Designing an antibody against a Trichococcus NifU-like protein

The target is a NifU N-terminal domain-containing protein from Trichococcus, annotated as part of the NIF system for FeS cluster assembly. The site lies mostly on its strands and loops, where lysines and arginines sit near tyrosines and a hydrophobic patch.

The target sequence, possibly a single domain: MEKKDLELILANFGPKKEFIGDGYFRIRDKGNEHYEIAYLVSACCGTTNYFPQIAVHVEGDKVVPDSVLDLVSNPAKMLSYSPETSAVMEQELDKLCEKFLAVKNLKAGSTGTPD

The starting antibody Fv: VH: EVQLVESGGGLVQPGGSLRLSCAASGFTSGFDEMNWVRQAPGKGLEWVGEIYKKNGEDTTHYAESVKGRFTISRDDSKNSLYLQMNSLKTEDTAVYYCARLDPLPELRGGQLRTESPWGQGTTVTVSS VL: DIVMTQTPLSLSVTPGQPASISCKSSQSLSESGGIADLNWVLQKPGQSPQRLIYEVSNRLSGVPDRFSGSGSGTDFTLKISRVEAEDVGVYYCMQERGGVTFGQGTKLEIK

A model of the two together, with the target as the first chain:
Amino acid sequence: MEKKDLELILANFGPKKEFIGDGYFRIRDKGNEHYEIAYLVSACCGTTNYFPQIAVHVEGDKVVPDSVLDLVSNPAKMLSYSPETSAVMEQELDKLCEKFLAVKNLKAGSTGTPD
Amino acid sequence: EVQLVESGGGLVQPGGSLRLSCAASGFTSGFDEMNWVRQAPGKGLEWVGEIYKKNGEDTTHYAESVKGRFTISRDDSKNSLYLQMNSLKTEDTAVYYCARLDPLPELRGGQLRTESPWGQGTTVTVSS
Amino acid sequence: DIVMTQTPLSLSVTPGQPASISCKSSQSLSESGGIADLNWVLQKPGQSPQRLIYEVSNRLSGVPDRFSGSGSGTDFTLKISRVEAEDVGVYYCMQERGGVTFGQGTKLEIK
Repeated sequence: MEKKDLELILANFGPKKEFIGDGYFRIRDKGNEHYEIAYLVSACCGTTNYFPQIAVHVEGDKVVPDSVLDLVSNPAKMLSYSPETSAVMEQELDKLCEKFLAVKNLKAGSTGTPD
Repeated sequence: EVQLVESGGGLVQPGGSLRLSCAASGFTSGFDEMNWVRQAPGKGLEWVGEIYKKNGEDTTHYAESVKGRFTISRDDSKNSLYLQMNSLKTEDTAVYYCARLDPLPELRGGQLRTESPWGQGTTVTVSS
Repeated sequence: DIVMTQTPLSLSVTPGQPASISCKSSQSLSESGGIADLNWVLQKPGQSPQRLIYEVSNRLSGVPDRFSGSGSGTDFTLKISRVEAEDVGVYYCMQERGGVTFGQGTKLEIK
């Protein structure tokens, strides 16, 4: 996930969760270049579960995942960043980023131009 | 563990000013949304206002009873929250709490723990 | 403003018996299939408030499972299956959908 995508998400989503389609979307600016990106789904009896929530920080032009919480999958996923978890956590972050951009039809860059 | 500590309360005359502080500690990655809540002697809880970031800027909202007189600010580099209270009235007499009202999920000893901390409070007395 | 109304305002319970507190909002706290922003807070004597329940029914860490929340729309309930001496204090419902407002509080005492 690139910082450019994070900035697009920050411009279009907020810390007050927003129901779109079948779930909730939220992003929190924690200060000091730290953020929390969350998708939440409804469960029975008026509860919500993270699916997932990913804490991140910015290093240069990159967004680095610090933690992943997924309380919907069985078993639940509770990951902290390490050499062993880095690839899985980065995949989860990329998927969550794409979900945020897709639900509001947001895209970075021009048509078909790679960067 | 997350902790919130208020300070700056005291005795002040009507029309006076005070500045309250809230020091936050134990956050692993900073904080974004914070609230002030007050409780007059023998009364219930009353929300005063909130502060959070939107598009990299601080956004604030206030209860109608304090609009125009109270200002919430923060210093993210010091994990500190502030309440500037001006034109104080006797009805502003209360214990003032800082609180994080959004739950904080944390992994403790292999278990998920969810917290929503409140400070111990600081007392403001507005009396002639 | 969303007005939160609690009943009863005072409750006296024999230890081991159940207790139930009602909270009604002036507007629906649920949006289009969404989760209500309804919470429960306890203030024990001489202590700061502490949140018990968020989003209707989710217990915070350390909250005993004898506490349960339920409801939707404008009608919400906090139940304590078996009241213990440590449960004394004032219980508030709190909405966060638009601003933050509290109910008047329900004082729980032991008979």

Every structure and outcome here comes from computational prediction and assessment of the interface, with nothing measured. H: and L: mark the antibody's heavy and light chains, target residues have no prefix, and numbering is sequential along each chain. Each design is made from, and compared with, the best so far, called the baseline.

1. What happens when H:Asp32→Tyr is paired with H:Pro105→Thr? The aspartate, in CDR-H1, rests against Arg28 and Lys30, and the proline, in CDR-H3, against Tyr50. The pair is predicted to weaken binding greatly. The antibody cannot be placed reliably on the target, so there are no new contacts to interpret, and neither mutation can be blamed alone.

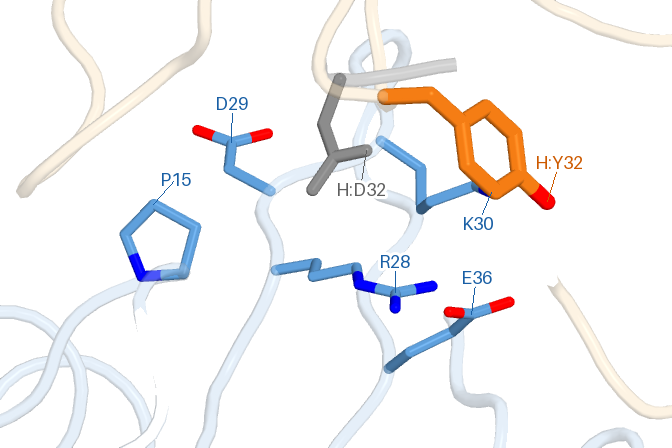
H:Asp32→Tyr is overlaid on the earlier pose near Arg28, Lys30 and Glu36, with the old side chain gray, the new one orange and target residues blue. Only one of the repeated predictions is pictured each time, with dashes for its possible hydrogen bonds; some don't hold up in repeat predictions, and the text doesn't count them.

2. Does shortening an acid with L:Glu31→Asp matter? This CDR-L1 glutamate has no steady target contact. The mutation is predicted to strengthen binding greatly, and the design becomes the baseline. The aspartate forms a salt bridge with Lys17 and both packs against and hydrogen-bonds to Tyr24. Nearby, the backbone hydrogen bond to Tyr24 passes from L:Ile35 to L:Gly33, L:Glu55 gains one to the Thr48 backbone, and L:Ser57 loses its bond to Cys45. The shorter side chain probably holds the same charge where the target can use it.

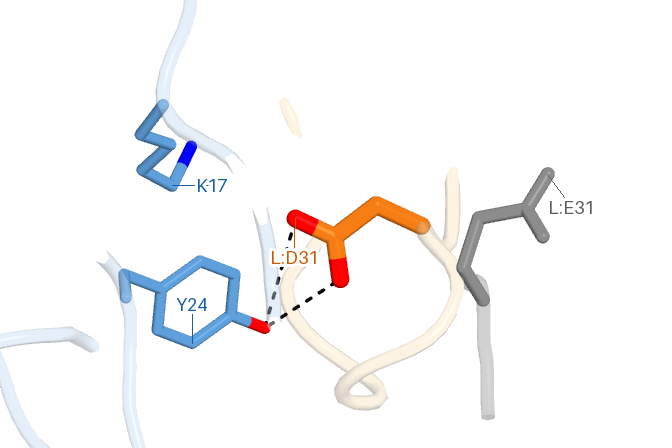
L:Glu31→Asp is shown with Lys17 and Tyr24.

3. How do H:Phe31→Ile and H:Leu107→Ile fare together? The phenylalanine shares a backbone hydrogen bond with Lys30, while the leucine lies against Leu69, Met78 and Leu79. Predicted binding is about the same, so the baseline stays. The backbone bond survives, as it needs no particular side chain, but H:Ile107 has no steady contact. A new salt bridge from H:Asp32 to Lys30 may offset the lost packing.

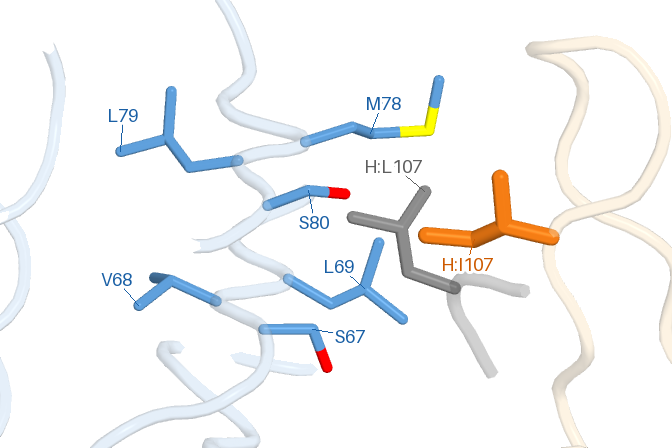
H:Leu107→Ile appears beside Leu69, Met78 and Leu79.

4. What does removing a charge with H:Asp32→Gln do? In the baseline, the aspartate forms a salt bridge with Arg28 and touches Lys30, but sits near the like-charged Glu36. Modelled binding hardly moves, and the mutation is not kept. Glutamine hydrogen-bonds to both Arg28 and Glu36, which, with the repulsion relieved, plausibly pays for the lost salt bridge.

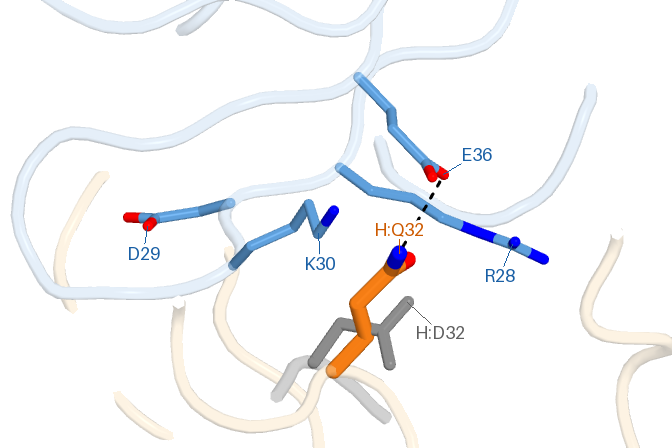
H:Asp32→Gln is drawn with Arg28, Lys30 and Glu36.

5. And what of L:Glu55→Gln, in CDR-L2? The glutamate pairs with Lys17 and hydrogen-bonds to the side chain and backbone of Thr48. No real change in binding is predicted, and the baseline stands. Glutamine gives up the salt bridge but keeps the hydrogen bonds, suggesting that the charge is dispensable here.

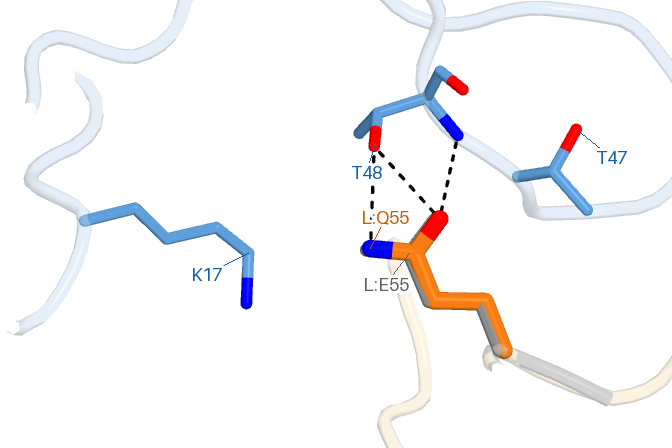
L:Glu55→Gln is shown near Lys17, Thr47 and Thr48.

6. What comes of adding a side chain with H:Gly30→Gln? The glycine only grazes Lys30 and Asn32. Binding is expected to stay level, so glycine remains. The glutamine leans on Lys30 while H:Ser29 loses contact with His34, perhaps an even trade.

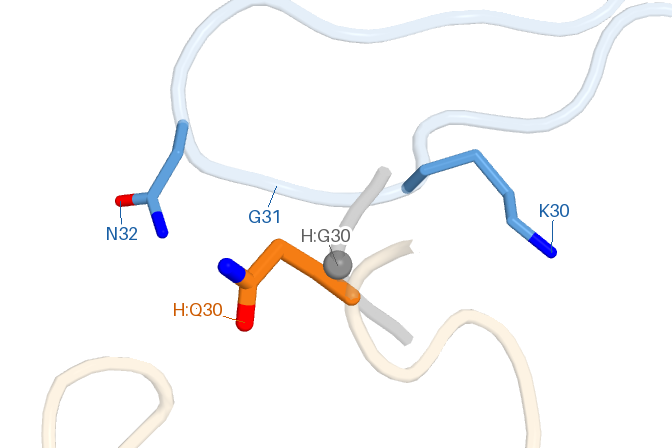
H:Gly30→Gln appears with Lys30, Gly31 and Asn32.

7. How does the interface respond to L:Ser32→Trp with L:Asn58→Glu? The serine just brushes Phe19, and the asparagine rests on Thr47. Together they are predicted to weaken binding, and both are dropped. Tryptophan packs against Phe19 and glutamate hydrogen-bonds to Thr47, but L:Gly33 loses its bond to Tyr24, and CDR-H3 loses contacts with Leu69 and Met78. Those losses may outweigh the local gains, though either mutation could be responsible.

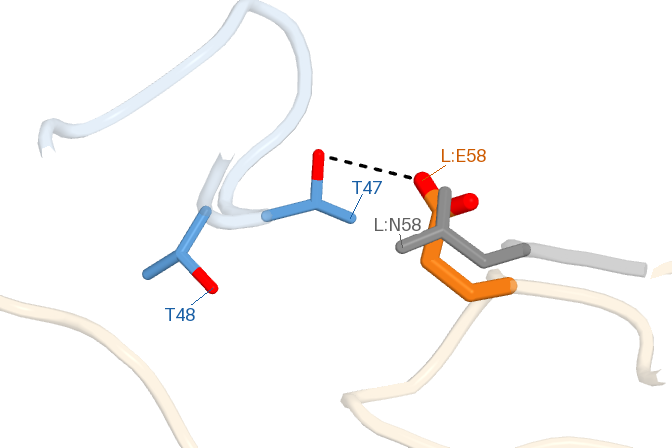
L:Asn58→Glu is drawn beside Thr47 and Thr48.

8. What does an aromatic ring do in L:Ile35→Tyr? The isoleucine sits against Tyr24, Gly46, Thr47 and Thr48. Computed binding is essentially unchanged, leaving the baseline in place. Tyrosine contacts Lys17, Tyr24 and Thr48, and its loop gains backbone hydrogen bonds to Tyr24, Ser42 and Gly46. Losses elsewhere, including the salt bridge from L:Asp37 to Lys17, seem to cancel the benefit.

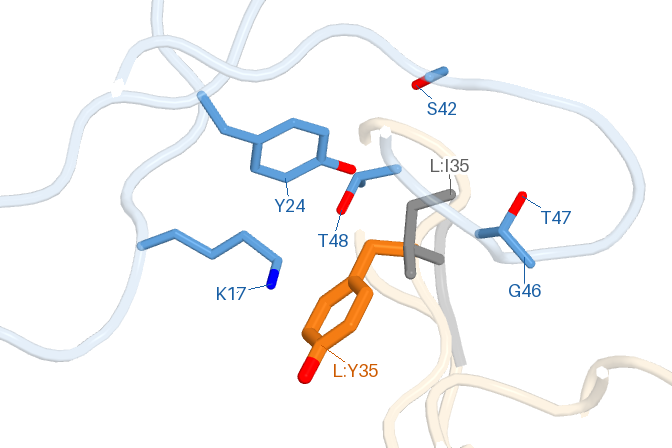
L:Ile35→Tyr is shown among Lys17, Tyr24, Ser42, Gly46 and Thr48.

9. Do H:Glu57→Asp and H:Leu104→Glu shift the balance? The glutamate has no steady partner, and the leucine scarcely reaches Arg28. The prediction is for similar binding, and neither is carried forward. H:Asp57 also finds no partner. H:Glu104 forms a salt bridge with Arg28 but approaches Glu36, so attraction and repulsion may cancel.

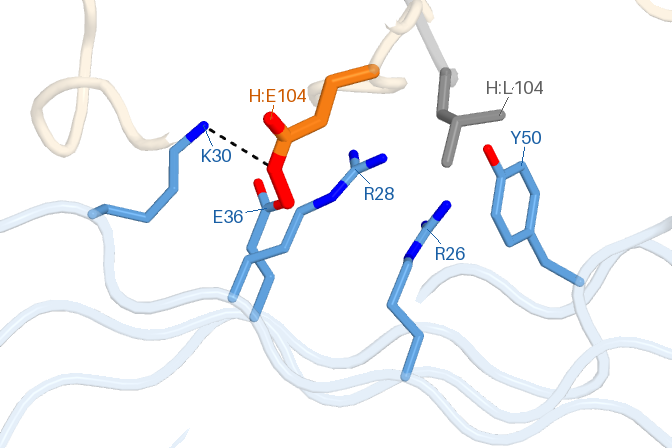
H:Leu104→Glu appears near Arg26, Arg28 and Glu36.

10. What follows from reversing a charge with H:Glu106→Lys? The glutamate pairs with Lys30 while lying close to Glu36. Predicted binding holds steady, as does the baseline. Lysine pairs with Glu36 but lies close to Arg26 and Arg28. On this mixed surface, either charge apparently meets both a partner and an opponent.

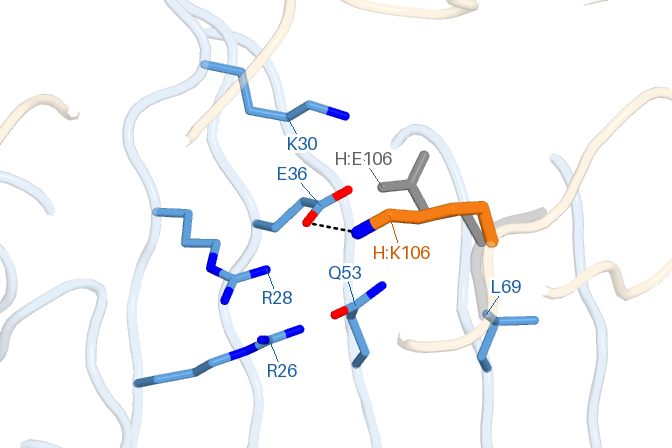
H:Glu106→Lys is drawn with Arg26, Arg28, Lys30 and Glu36.

11. What is the effect of L:Gly34→Ala with L:Glu55→Pro? The glycine lightly touches Tyr24, while the glutamate engages Lys17 and Thr48. This design is predicted to weaken binding sharply and is set aside. Alanine packs against Phe19 and Tyr24, but proline loses the salt bridge and the hydrogen bonds to Thr48, and L:Asp31 loses its bond to Tyr24. Since glutamine is tolerated in place of L:Glu55, the lost hydrogen bonds are a likelier cause than the lost charge, although the alanine may share the blame.

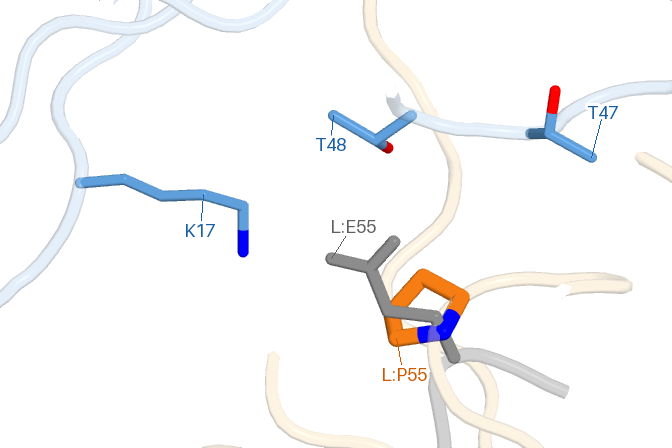
L:Glu55→Pro is shown beside Lys17, Thr47 and Thr48.

12. Does deleting a hydroxyl with H:Tyr52→Phe make a difference? This CDR-H2 tyrosine lies against Pro15 and Lys16. Binding is modelled as much the same, and tyrosine stays. Phenylalanine makes the same contacts, so the ring probably does the work.

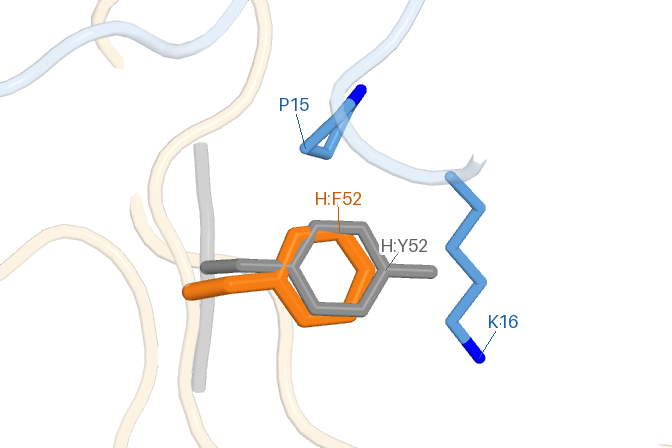
H:Tyr52→Phe appears with Pro15 and Lys16.

13. Where do H:Gly30→Thr and H:Pro105→Val lead? The glycine skims Lys30 and Asn32, and the proline rests on Tyr50. The pair is predicted to strengthen binding, making this design the baseline. Threonine has no steady contact, whereas valine keeps the Tyr50 packing and adds a backbone hydrogen bond to Gln53. The H:Pro103 backbone also gains a bond to Arg28. Replacing proline frees a backbone NH and may let the loop settle, but neither mutation is tested alone.

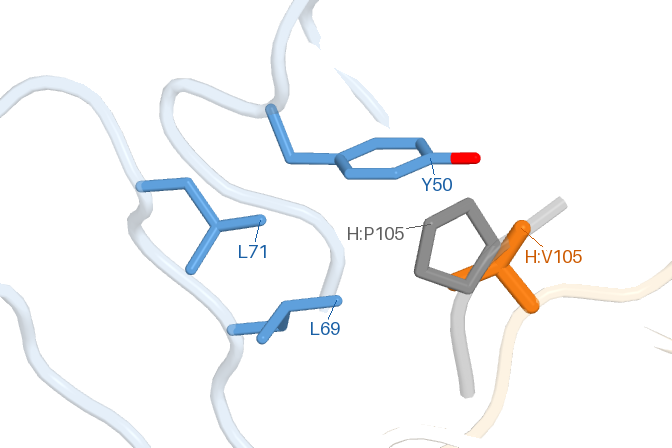
H:Pro105→Val is drawn near Tyr50, Leu69 and Leu71.

14. How does L:Glu55→Gln behave on this baseline? The glutamate still holds Lys17 and Thr48. Predicted binding is again about equal, and the mutation is not kept. Glutamine loses the salt bridge, retains the Thr48 hydrogen bonds and packs against Thr47 and Thr48, supporting the reading of design 5.

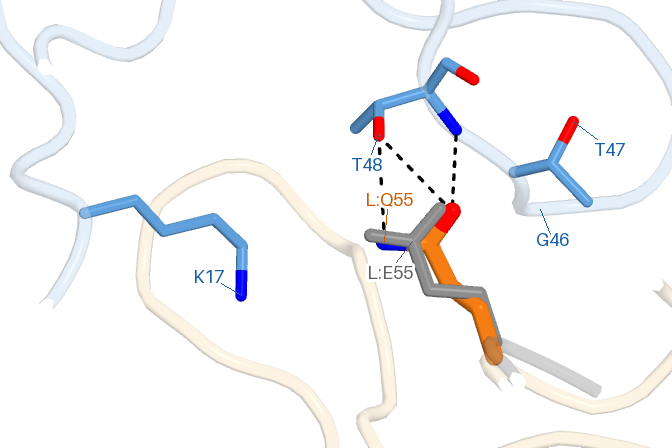
L:Glu55→Gln is shown with Lys17, Gly46, Thr47 and Thr48.

The best overall is design 13, which carries L:Glu31→Asp, H:Gly30→Thr and H:Pro105→Val and is predicted to bind far more strongly than the starting antibody.

Its sequence: VH: EVQLVESGGGLVQPGGSLRLSCAASGFTSTFDEMNWVRQAPGKGLEWVGEIYKKNGEDTTHYAESVKGRFTISRDDSKNSLYLQMNSLKTEDTAVYYCARLDPLVELRGGQLRTESPWGQGTTVTVSS VL: DIVMTQTPLSLSVTPGQPASISCKSSQSLSDSGGIADLNWVLQKPGQSPQRLIYEVSNRLSGVPDRFSGSGSGTDFTLKISRVEAEDVGVYYCMQERGGVTFGQGTKLEIK

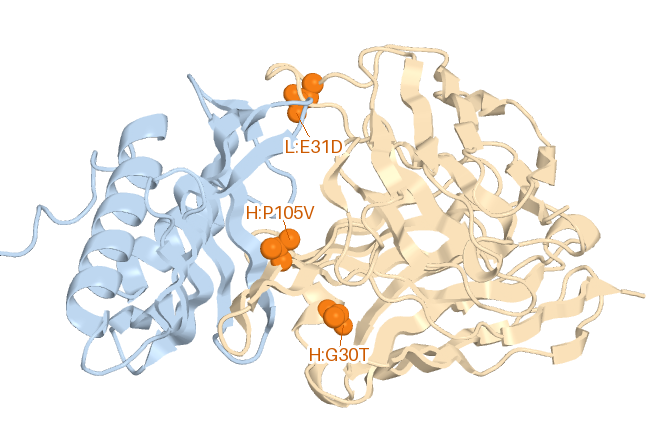
The final complex has the target in pale blue and the antibody in pale orange, with side chains that differ from the start as orange spheres.

So what does this target want? On the light chain, the predictions most clearly favor a short acid, L:Asp31, beside Tyr24. That contact persists in the final model, where the salt bridges to Lys17 come from L:Asp37 and L:Glu55. Position L:55 appears to need a hydrogen-bonding partner for Thr48, either glutamate or glutamine, while L:35 accepts isoleucine or tyrosine for packing.

On the heavy chain, the favored design sets an aromatic ring at H:52 against Pro15 and Lys16, with H:Glu33 and H:Glu50 pairing with that lysine. H:Val105, favored together with H:Thr30, covers Tyr50 and offers its backbone to Gln53. H:Asp102 pairs with Arg28, and H:Leu107 and H:Leu112 cover the hydrophobic patch around Met78.

The predictions give little reward for rearranging charges around Arg28, Lys30 and Glu36, or for new contacts that displace existing ones. They disfavor three combinations: H:Tyr32 with H:Thr105, L:Trp32 with L:Glu58, and L:Ala34 with L:Pro55. Above all, they favor keeping the hydrogen bonds around Tyr24 and Thr48.